# A helical minibinder against an MmcQ-like protein

The starting design was an 80-residue minibinder that laid its second helix across strands and loops of an MmcQ-like protein from Alphaproteobacteria.

Target sequence: MPEAKEDYPFGPDVQVFKIKDKLFAILTKRQGTHRINLKCHPEEALILREIFKDVIPGYHMNKMHWNTVILNNSIPDEEIKRMIDRSYCLVVKKLKKKIREVLEIKHGHKKVFNSFSSPWV

Starting binder: MYERVKELYARNRPKLAREFQPLFEIFQLDMDDADYPEEEKRQIMIDAAERMIADLEASGNPAYASIIAELREILAELRQ

Predicted structure:
Amino acid sequence: MPEAKEDYPFGPDVQVFKIKDKLFAILTKRQGTHRINLKCHPEEALILREIFKDVIPGYHMNKMHWNTVILNNSIPDEEIKRMIDRSYCLVVKKLKKKIREVLEIKHGHKKVFNSFSSPWV
Amino acid sequence: MYERVKELYARNRPKLAREFQPLFEIFQLDMDDADYPEEEKRQIMIDAAERMIADLEASGNPAYASIIAELREILAELRQ
Repeated sequence: MPEAKEDYPFGPDVQVFKIKDKLFAILTKRQGTHRINLKCHPEEALILREIFKDVIPGYHMNKMHWNTVILNNSIPDEEIKRMIDRSYCLVVKKLKKKIREVLEIKHGHKKVFNSFSSPWV
Repeated sequence: MYERVKELYARNRPKLAREFQPLFEIFQLDMDDADYPEEEKRQIMIDAAERMIADLEASGNPAYASIIAELREILAELRQ
């Protein structure tokens, strides 16, 4: 993800991923299992929760806009990668136009806007 | 009300077991990042407080009694 930055603002158990200071993913570990909180289009979030039992409403976050994905190998890696990419793109889409343009110039349209054609972004 | 939950965590973080710290920290990350409408913020705070109370009560740790009591006060005010 172009210019994605990771941080551990509360120590090793909560890993935060931001693009231009906006949150798009939180990786946590609970009882030996990793969980990732991802931003999601509200309609897709409901659909994903129905399809995948390990996709649940965003833990301690806005349940309309965030899902929690339990990473226990029940969901294919490629599906998780697409969810991460959509979360990143949702956040990039809401950045100011000038900032989006700089990202596109530096990294290329395809890398920054990979999921932009998705109905869920 | 968000500032009140944030201050509650800051005061009590040293005595909270490490496994309970993410309950507050994830909430803070969302609220600090968000530009949600106030009604959405209110609902996020309600949901978070309910989960915080439930998890802390399940711990059975009497040291958390005052934290739980203050969270219940906050929850009651949010539901008005």

On helix 2, binder E25 and L29 rested on target F10, while L23, I26 and D30 met the target's H60–N62 loop stretch. Binder D33 hydrogen-bonded to target K22 and L23. Further along, binder Y36 and helix 3's I44 leaned on target N62.

All structures and binding effects here are model predictions, so experiments might show something different. Each step was compared with the incumbent, the best design up to that point.

## Around target N62, H60 and F10

The first step was I44→V, and computed binding went up. Both side chains packed from helix 3 against target N62, so the contacts don't explain the gain, though valine, one carbon smaller, may have fitted more comfortably. V44 was carried forward.

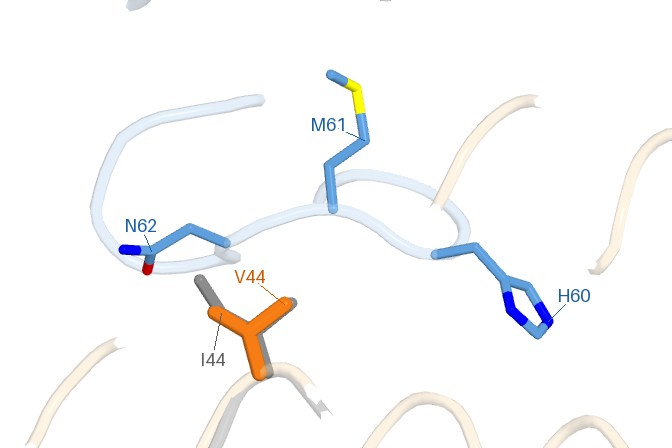
I44→V beside target H60, M61 and N62, with the old side chain gray, the new one orange and target residues blue. These views use one predicted model apiece and draw its polar contacts as dashes; the description keeps to bonds found in a majority of the models.

Pairing E25→M with E40→A sent computed binding down. Methionine kept position 25 on target F10, but alanine gave up the hydrogen bonds from binder E40 to target N62 and H65. That loss is a plausible cause, although this step couldn't separate the changes. Neither was kept.

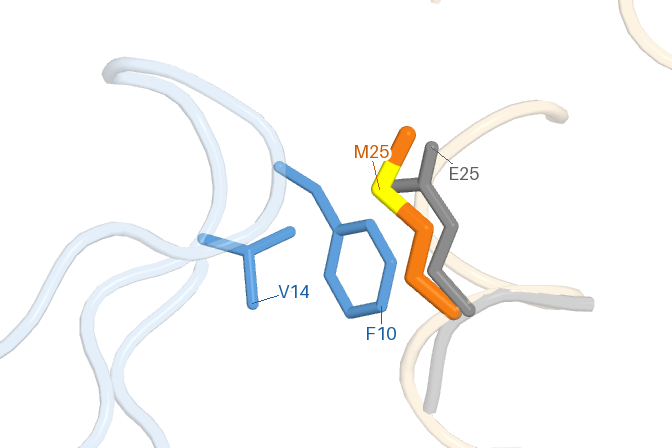
E25→M with target F10 and V14.

With L23→G, computed binding went up sharply. The helix 2 leucine had packed on target Y59 and H60, whereas glycine only grazed H60. Meanwhile binder I26 reached the target's own I26, and binder R51 settled on Y59. Glycine usually destabilizes a helix, so I infer that clearing bulk let the neighbors seat better. This became the incumbent.

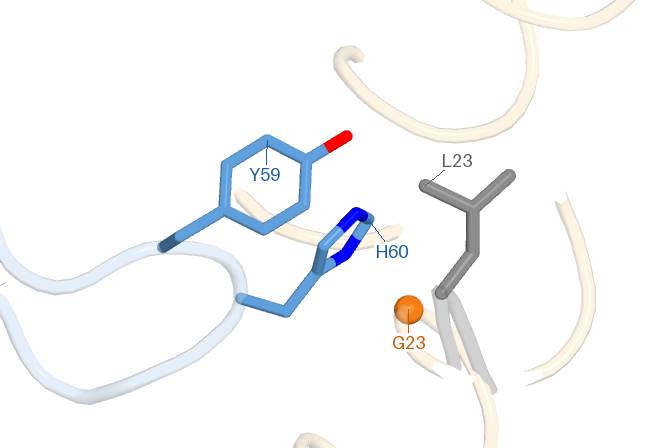
L23→G with target Y59 and H60.

Computed binding went down with E40→M. Methionine lay against target N62 but could not replace the glutamate's hydrogen bonds to N62 and H65. Together with the earlier alanine, this suggests that these polar loop residues want a polar partner. E40 stayed.

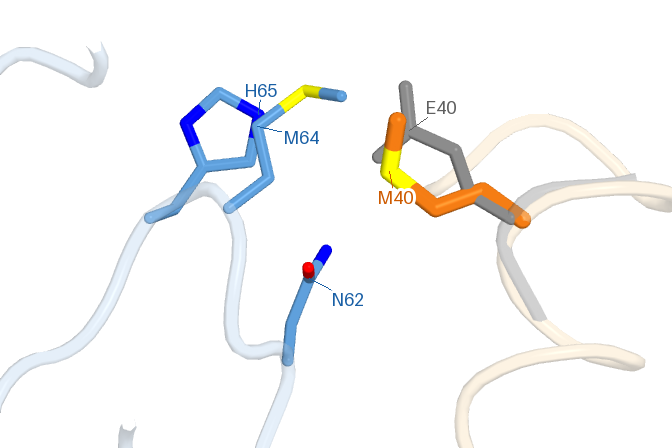
E40→M with target N62, M64 and H65.

A48→K drove computed binding far down. The helix 3 alanine had hardly reached target H60, while lysine packed on it and hydrogen-bonded to it. Elsewhere, binder P22 left target V14 and binder D55 lost its bond to Y59. The long side chain probably nudged the binder out of position, and it was discarded.

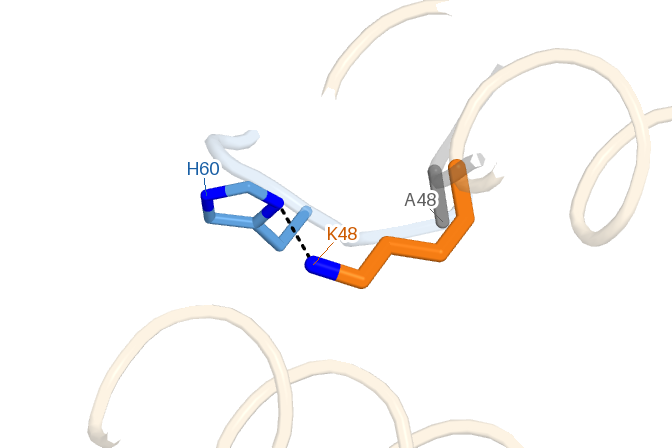
A48→K next to target H60.

## The K22–L23 strand and the H60–W66 stretch

Next came D33→L with D47→G, and computed binding went down steeply. Binder D33, on helix 2, had formed a salt bridge with target K22 and hydrogen bonds to K22 and the L23 backbone. Leucine retained only packing on L23. Glycine at 47 also removed a salt bridge to target K63, so either change could be responsible. Both were dropped.

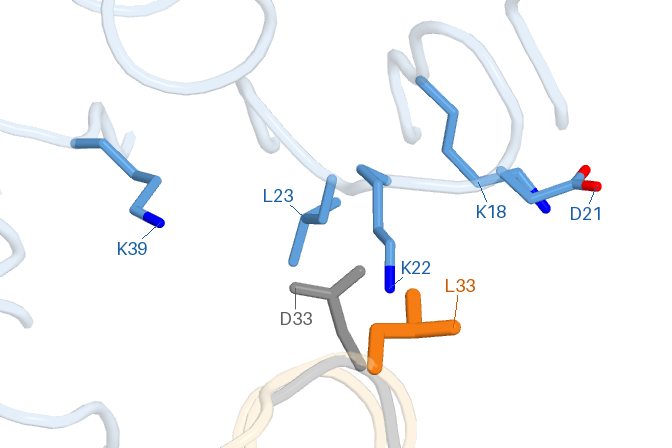
D33→L with target K18, D21, K22, L23 and K39.

G23→H also took computed binding a long way down. Histidine packed on target Y59 and H60 and hydrogen-bonded to H60, but binder I26 lost touch with target I26 and H60. As with the original leucine, a large residue here seemed to make its own contacts at a neighbor's expense. Glycine remained.

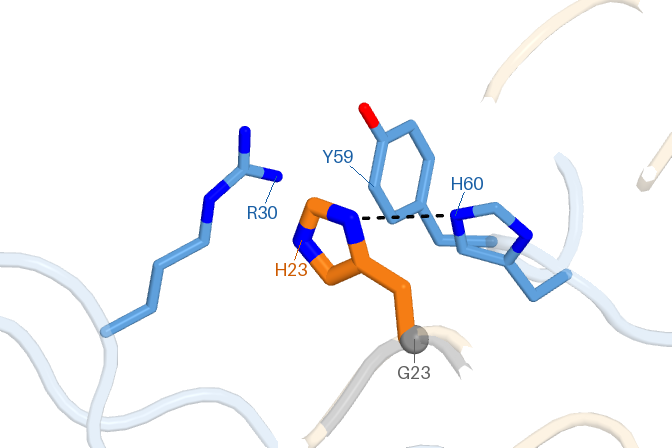
G23→H with target R30, Y59 and H60.

When Y36→Q and A48→Q were combined, computed binding went down. The binder's loop tyrosine had packed on target N62 and H65 and hydrogen-bonded to W66, whereas glutamine bonded only to N62. Q48 engaged target H60 much as lysine had, and binder P22 again left target V14. Binder R18 also lost its salt bridge to target D13. Losing the ring and crowding H60 may both have mattered, and the pair was set aside.

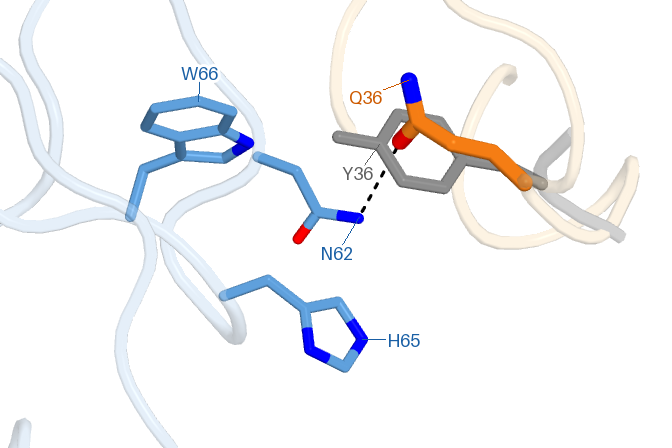
Y36→Q with target N62, H65 and W66.

## Along helix 2 and its neighbors

E25→Q left computed binding about level. Glutamine packed on target F10 just as glutamate had, which suggests that the negative charge was not essential. The incumbent stood.

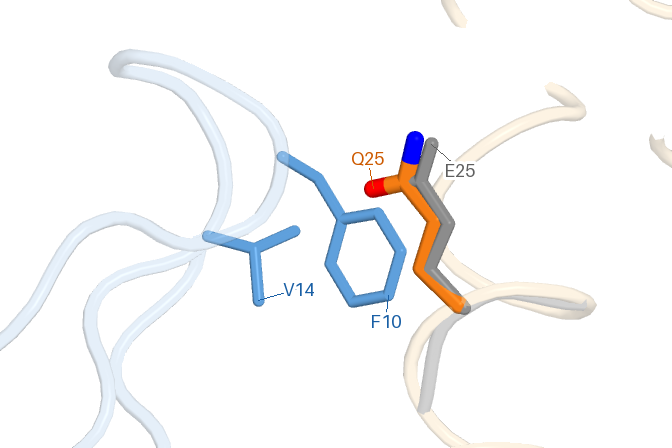
E25→Q with target F10 and V14.

After D33→V with M52→I, computed binding went down heavily. The model found no reliable placement for the binder, so there were no new contacts to interpret. Valine could not supply the aspartate's side-chain bonds, and binder M52 had only brushed target H60. Both replacements are β-branched, which helices tend to disfavor, but their effects couldn't be separated. Neither was retained.

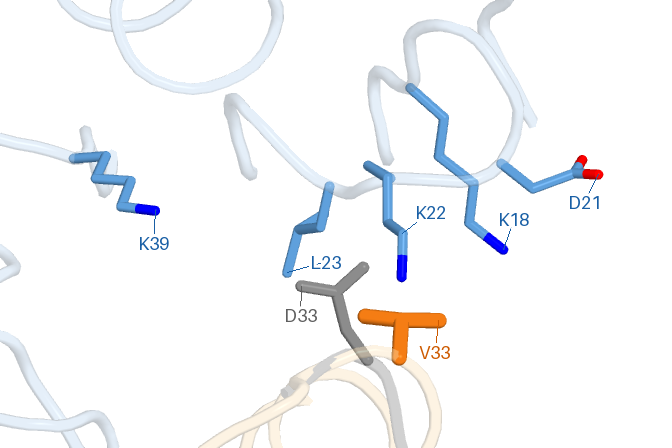
D33→V with target K18, D21, K22, L23 and K39.

Computed binding hardly moved with E19→D. The glutamate had skimmed target R30 and Q31, and the shorter aspartate packed on Q31 and hydrogen-bonded to it. The added contact brought no predicted advantage, so E19 stayed.

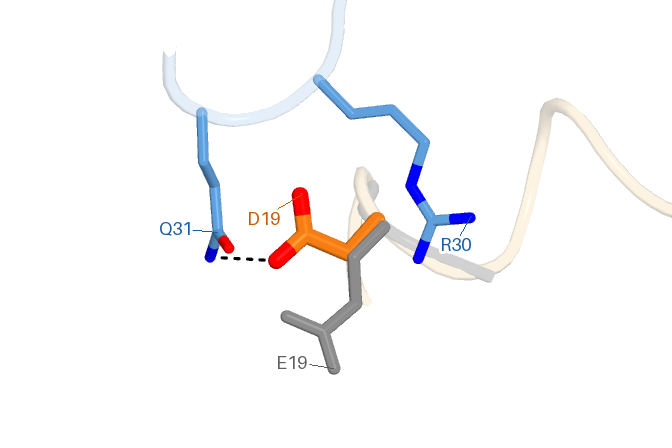
E19→D with target R30 and Q31.

For E25→K, computed binding went down. Lysine still lay on target F10, so the contacts offer no explanation. Since neutral glutamine was tolerated, the positive charge may have been unwelcome on this lysine-rich target. The change was dropped.

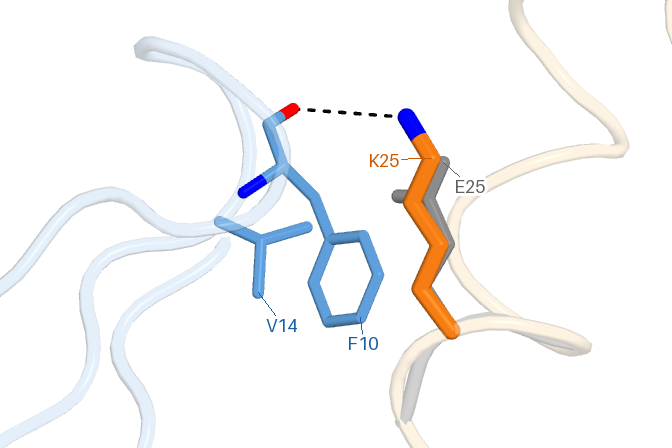
E25→K with target F10 and V14.

I26→V made little difference to computed binding. The binder's isoleucine had touched target I26, T28, H60 and M61, while valine kept only M61. Binder D30 gained a hydrogen bond to target W66 and binder D33 a salt bridge to K39, perhaps offsetting the lost packing. The incumbent was unchanged.

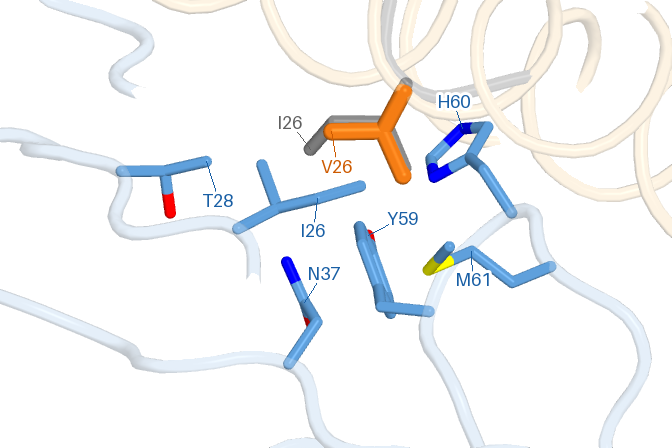
Binder I26→V with target I26, T28, N37, Y59, H60 and M61.

With F27→Q, computed binding again held steady. Both residues sat at the fringe of target H60, and a large shift in chemistry mattered little, as one might expect at a peripheral position. F27 was kept.

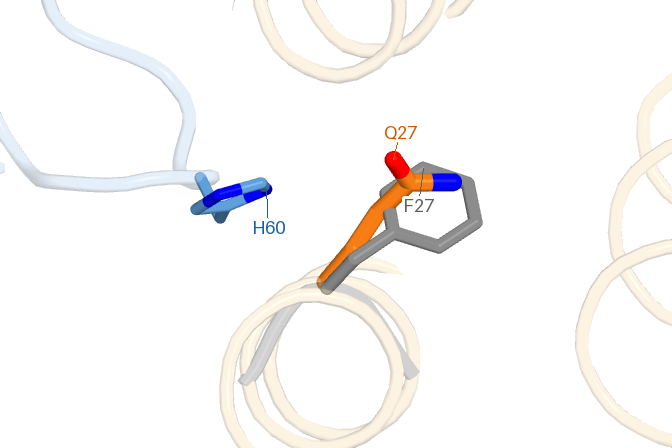
F27→Q near target H60.

## From Y59 and K63 to the R30–Q31 edge

Combining I26→V with R51→E made computed binding go up. Binder V26 packed on target I26 and M61. On helix 3, R51 had simply lain against target Y59 and H60. Glutamate kept the Y59 contact, hydrogen-bonded to H60 and its backbone, and formed a salt bridge with K63.

Because I26→V alone had been neutral on the same incumbent, R51→E probably supplied the gain, although it might depend on the valine. Reversing the charge near a target lysine makes chemical sense. Both changes were carried forward.

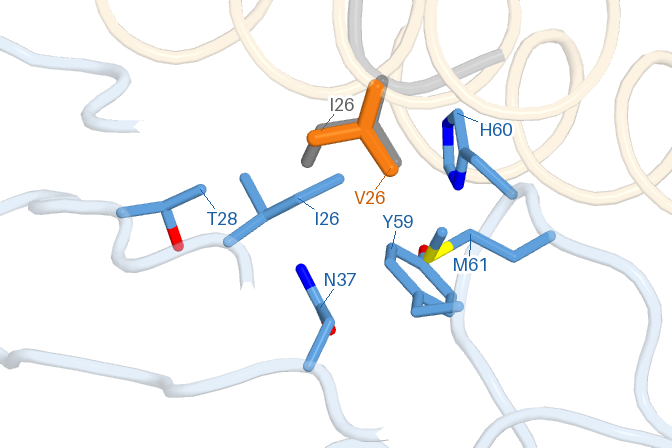
Binder I26→V with target I26, T28, N37, Y59, H60 and M61.

Computed binding went down for D33→L with A48→S. In this incumbent, binder D33 had a salt bridge to target K39 as well as its bonds to K22 and L23, and leucine barely reached target K18 and L23. Serine added a hydrogen bond to target H60, but binder E51 lost one to that residue. Either change could have hurt, and both were discarded.

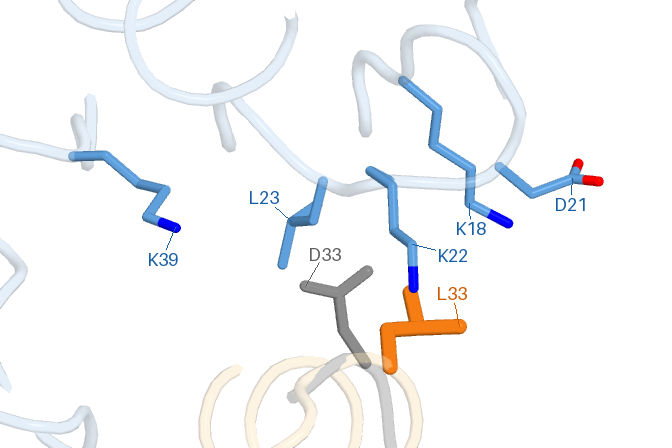
D33→L with target K18, D21, K22, L23 and K39.

F20→W left computed binding essentially where it was. The helix 2 phenylalanine had grazed target R30, and tryptophan grazed Q31 instead. The larger ring apparently found nothing to fill, so it was not adopted.

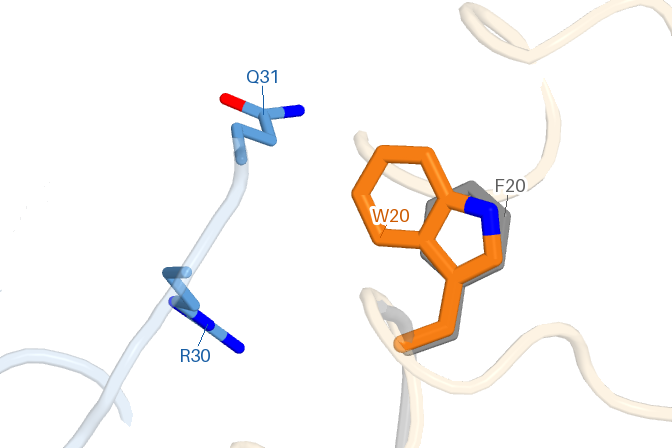
F20→W with target R30 and Q31.

E19→D together with E25→P brought computed binding down. Aspartate stayed in touch with target R30 and Q31, and proline packed on target F10 and V14, while binder D55 lost its packing on Y59. E19→D had been neutral on an earlier incumbent, so the likelier cause is proline, which cannot donate a helix's backbone hydrogen bond. Neither change was kept.

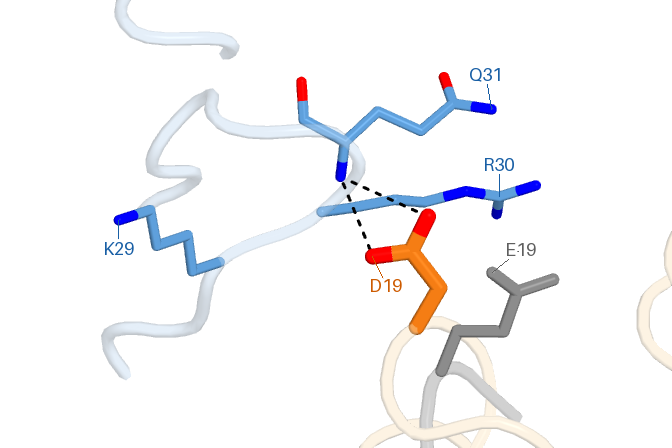
E19→D with target K29, R30 and Q31.

## The whole interface

The best design carried L23→G, I26→V, I44→V and R51→E. Its computed binding was far above the starting design's, and its interface was predicted with confidence.

Final binder: MYERVKELYARNRPKLAREFQPGFEVFQLDMDDADYPEEEKRQVMIDAAEEMIADLEASGNPAYASIIAELREILAELRQ

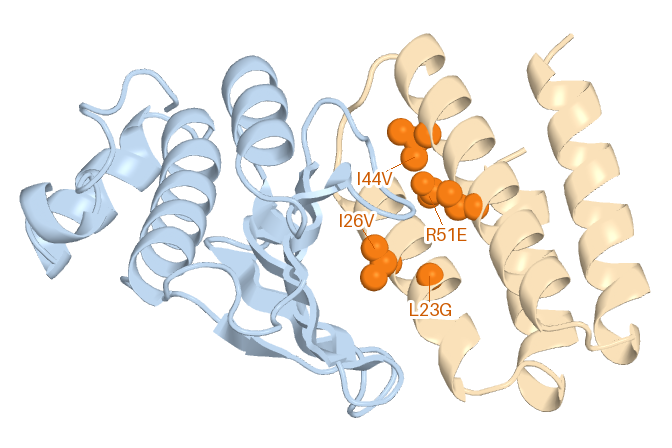
The final complex, with the target pale blue, the binder pale orange and side chains that differ from the start as orange spheres.

The predictions favor a binder that leaves room around target Y59 and H60. Glycine at binder position 23 beat both leucine and histidine. Alanine at 48 was never improved on, though only lysine was tested alone. Compact hydrophobic residues suited the nearby packing, with valine at 44 against target N62 and either valine or isoleucine at 26 against M61. Binder L29, never varied, covered target F10, V16 and I26.

Around that packing, the models favor acidic side chains: binder E51 facing target H60 and K63, E40 facing N62 and H65, and D33 facing K22, L23 and K39. Binder D30 and Y36 both hydrogen-bonded to target W66. The case for D33 and Y36 rests on paired changes, and D30 was untested. Position 25 accepted glutamate or glutamine over target F10, while the substitutions tried at 19, 20 and 27 mattered little on their own.

The predictions argue against bulk at 23 or 48, hydrophobic replacements at 33 or 40, and lysine or probably proline at 25. New contacts with target H60 were not enough in themselves, since several designs gained them while losing predicted binding.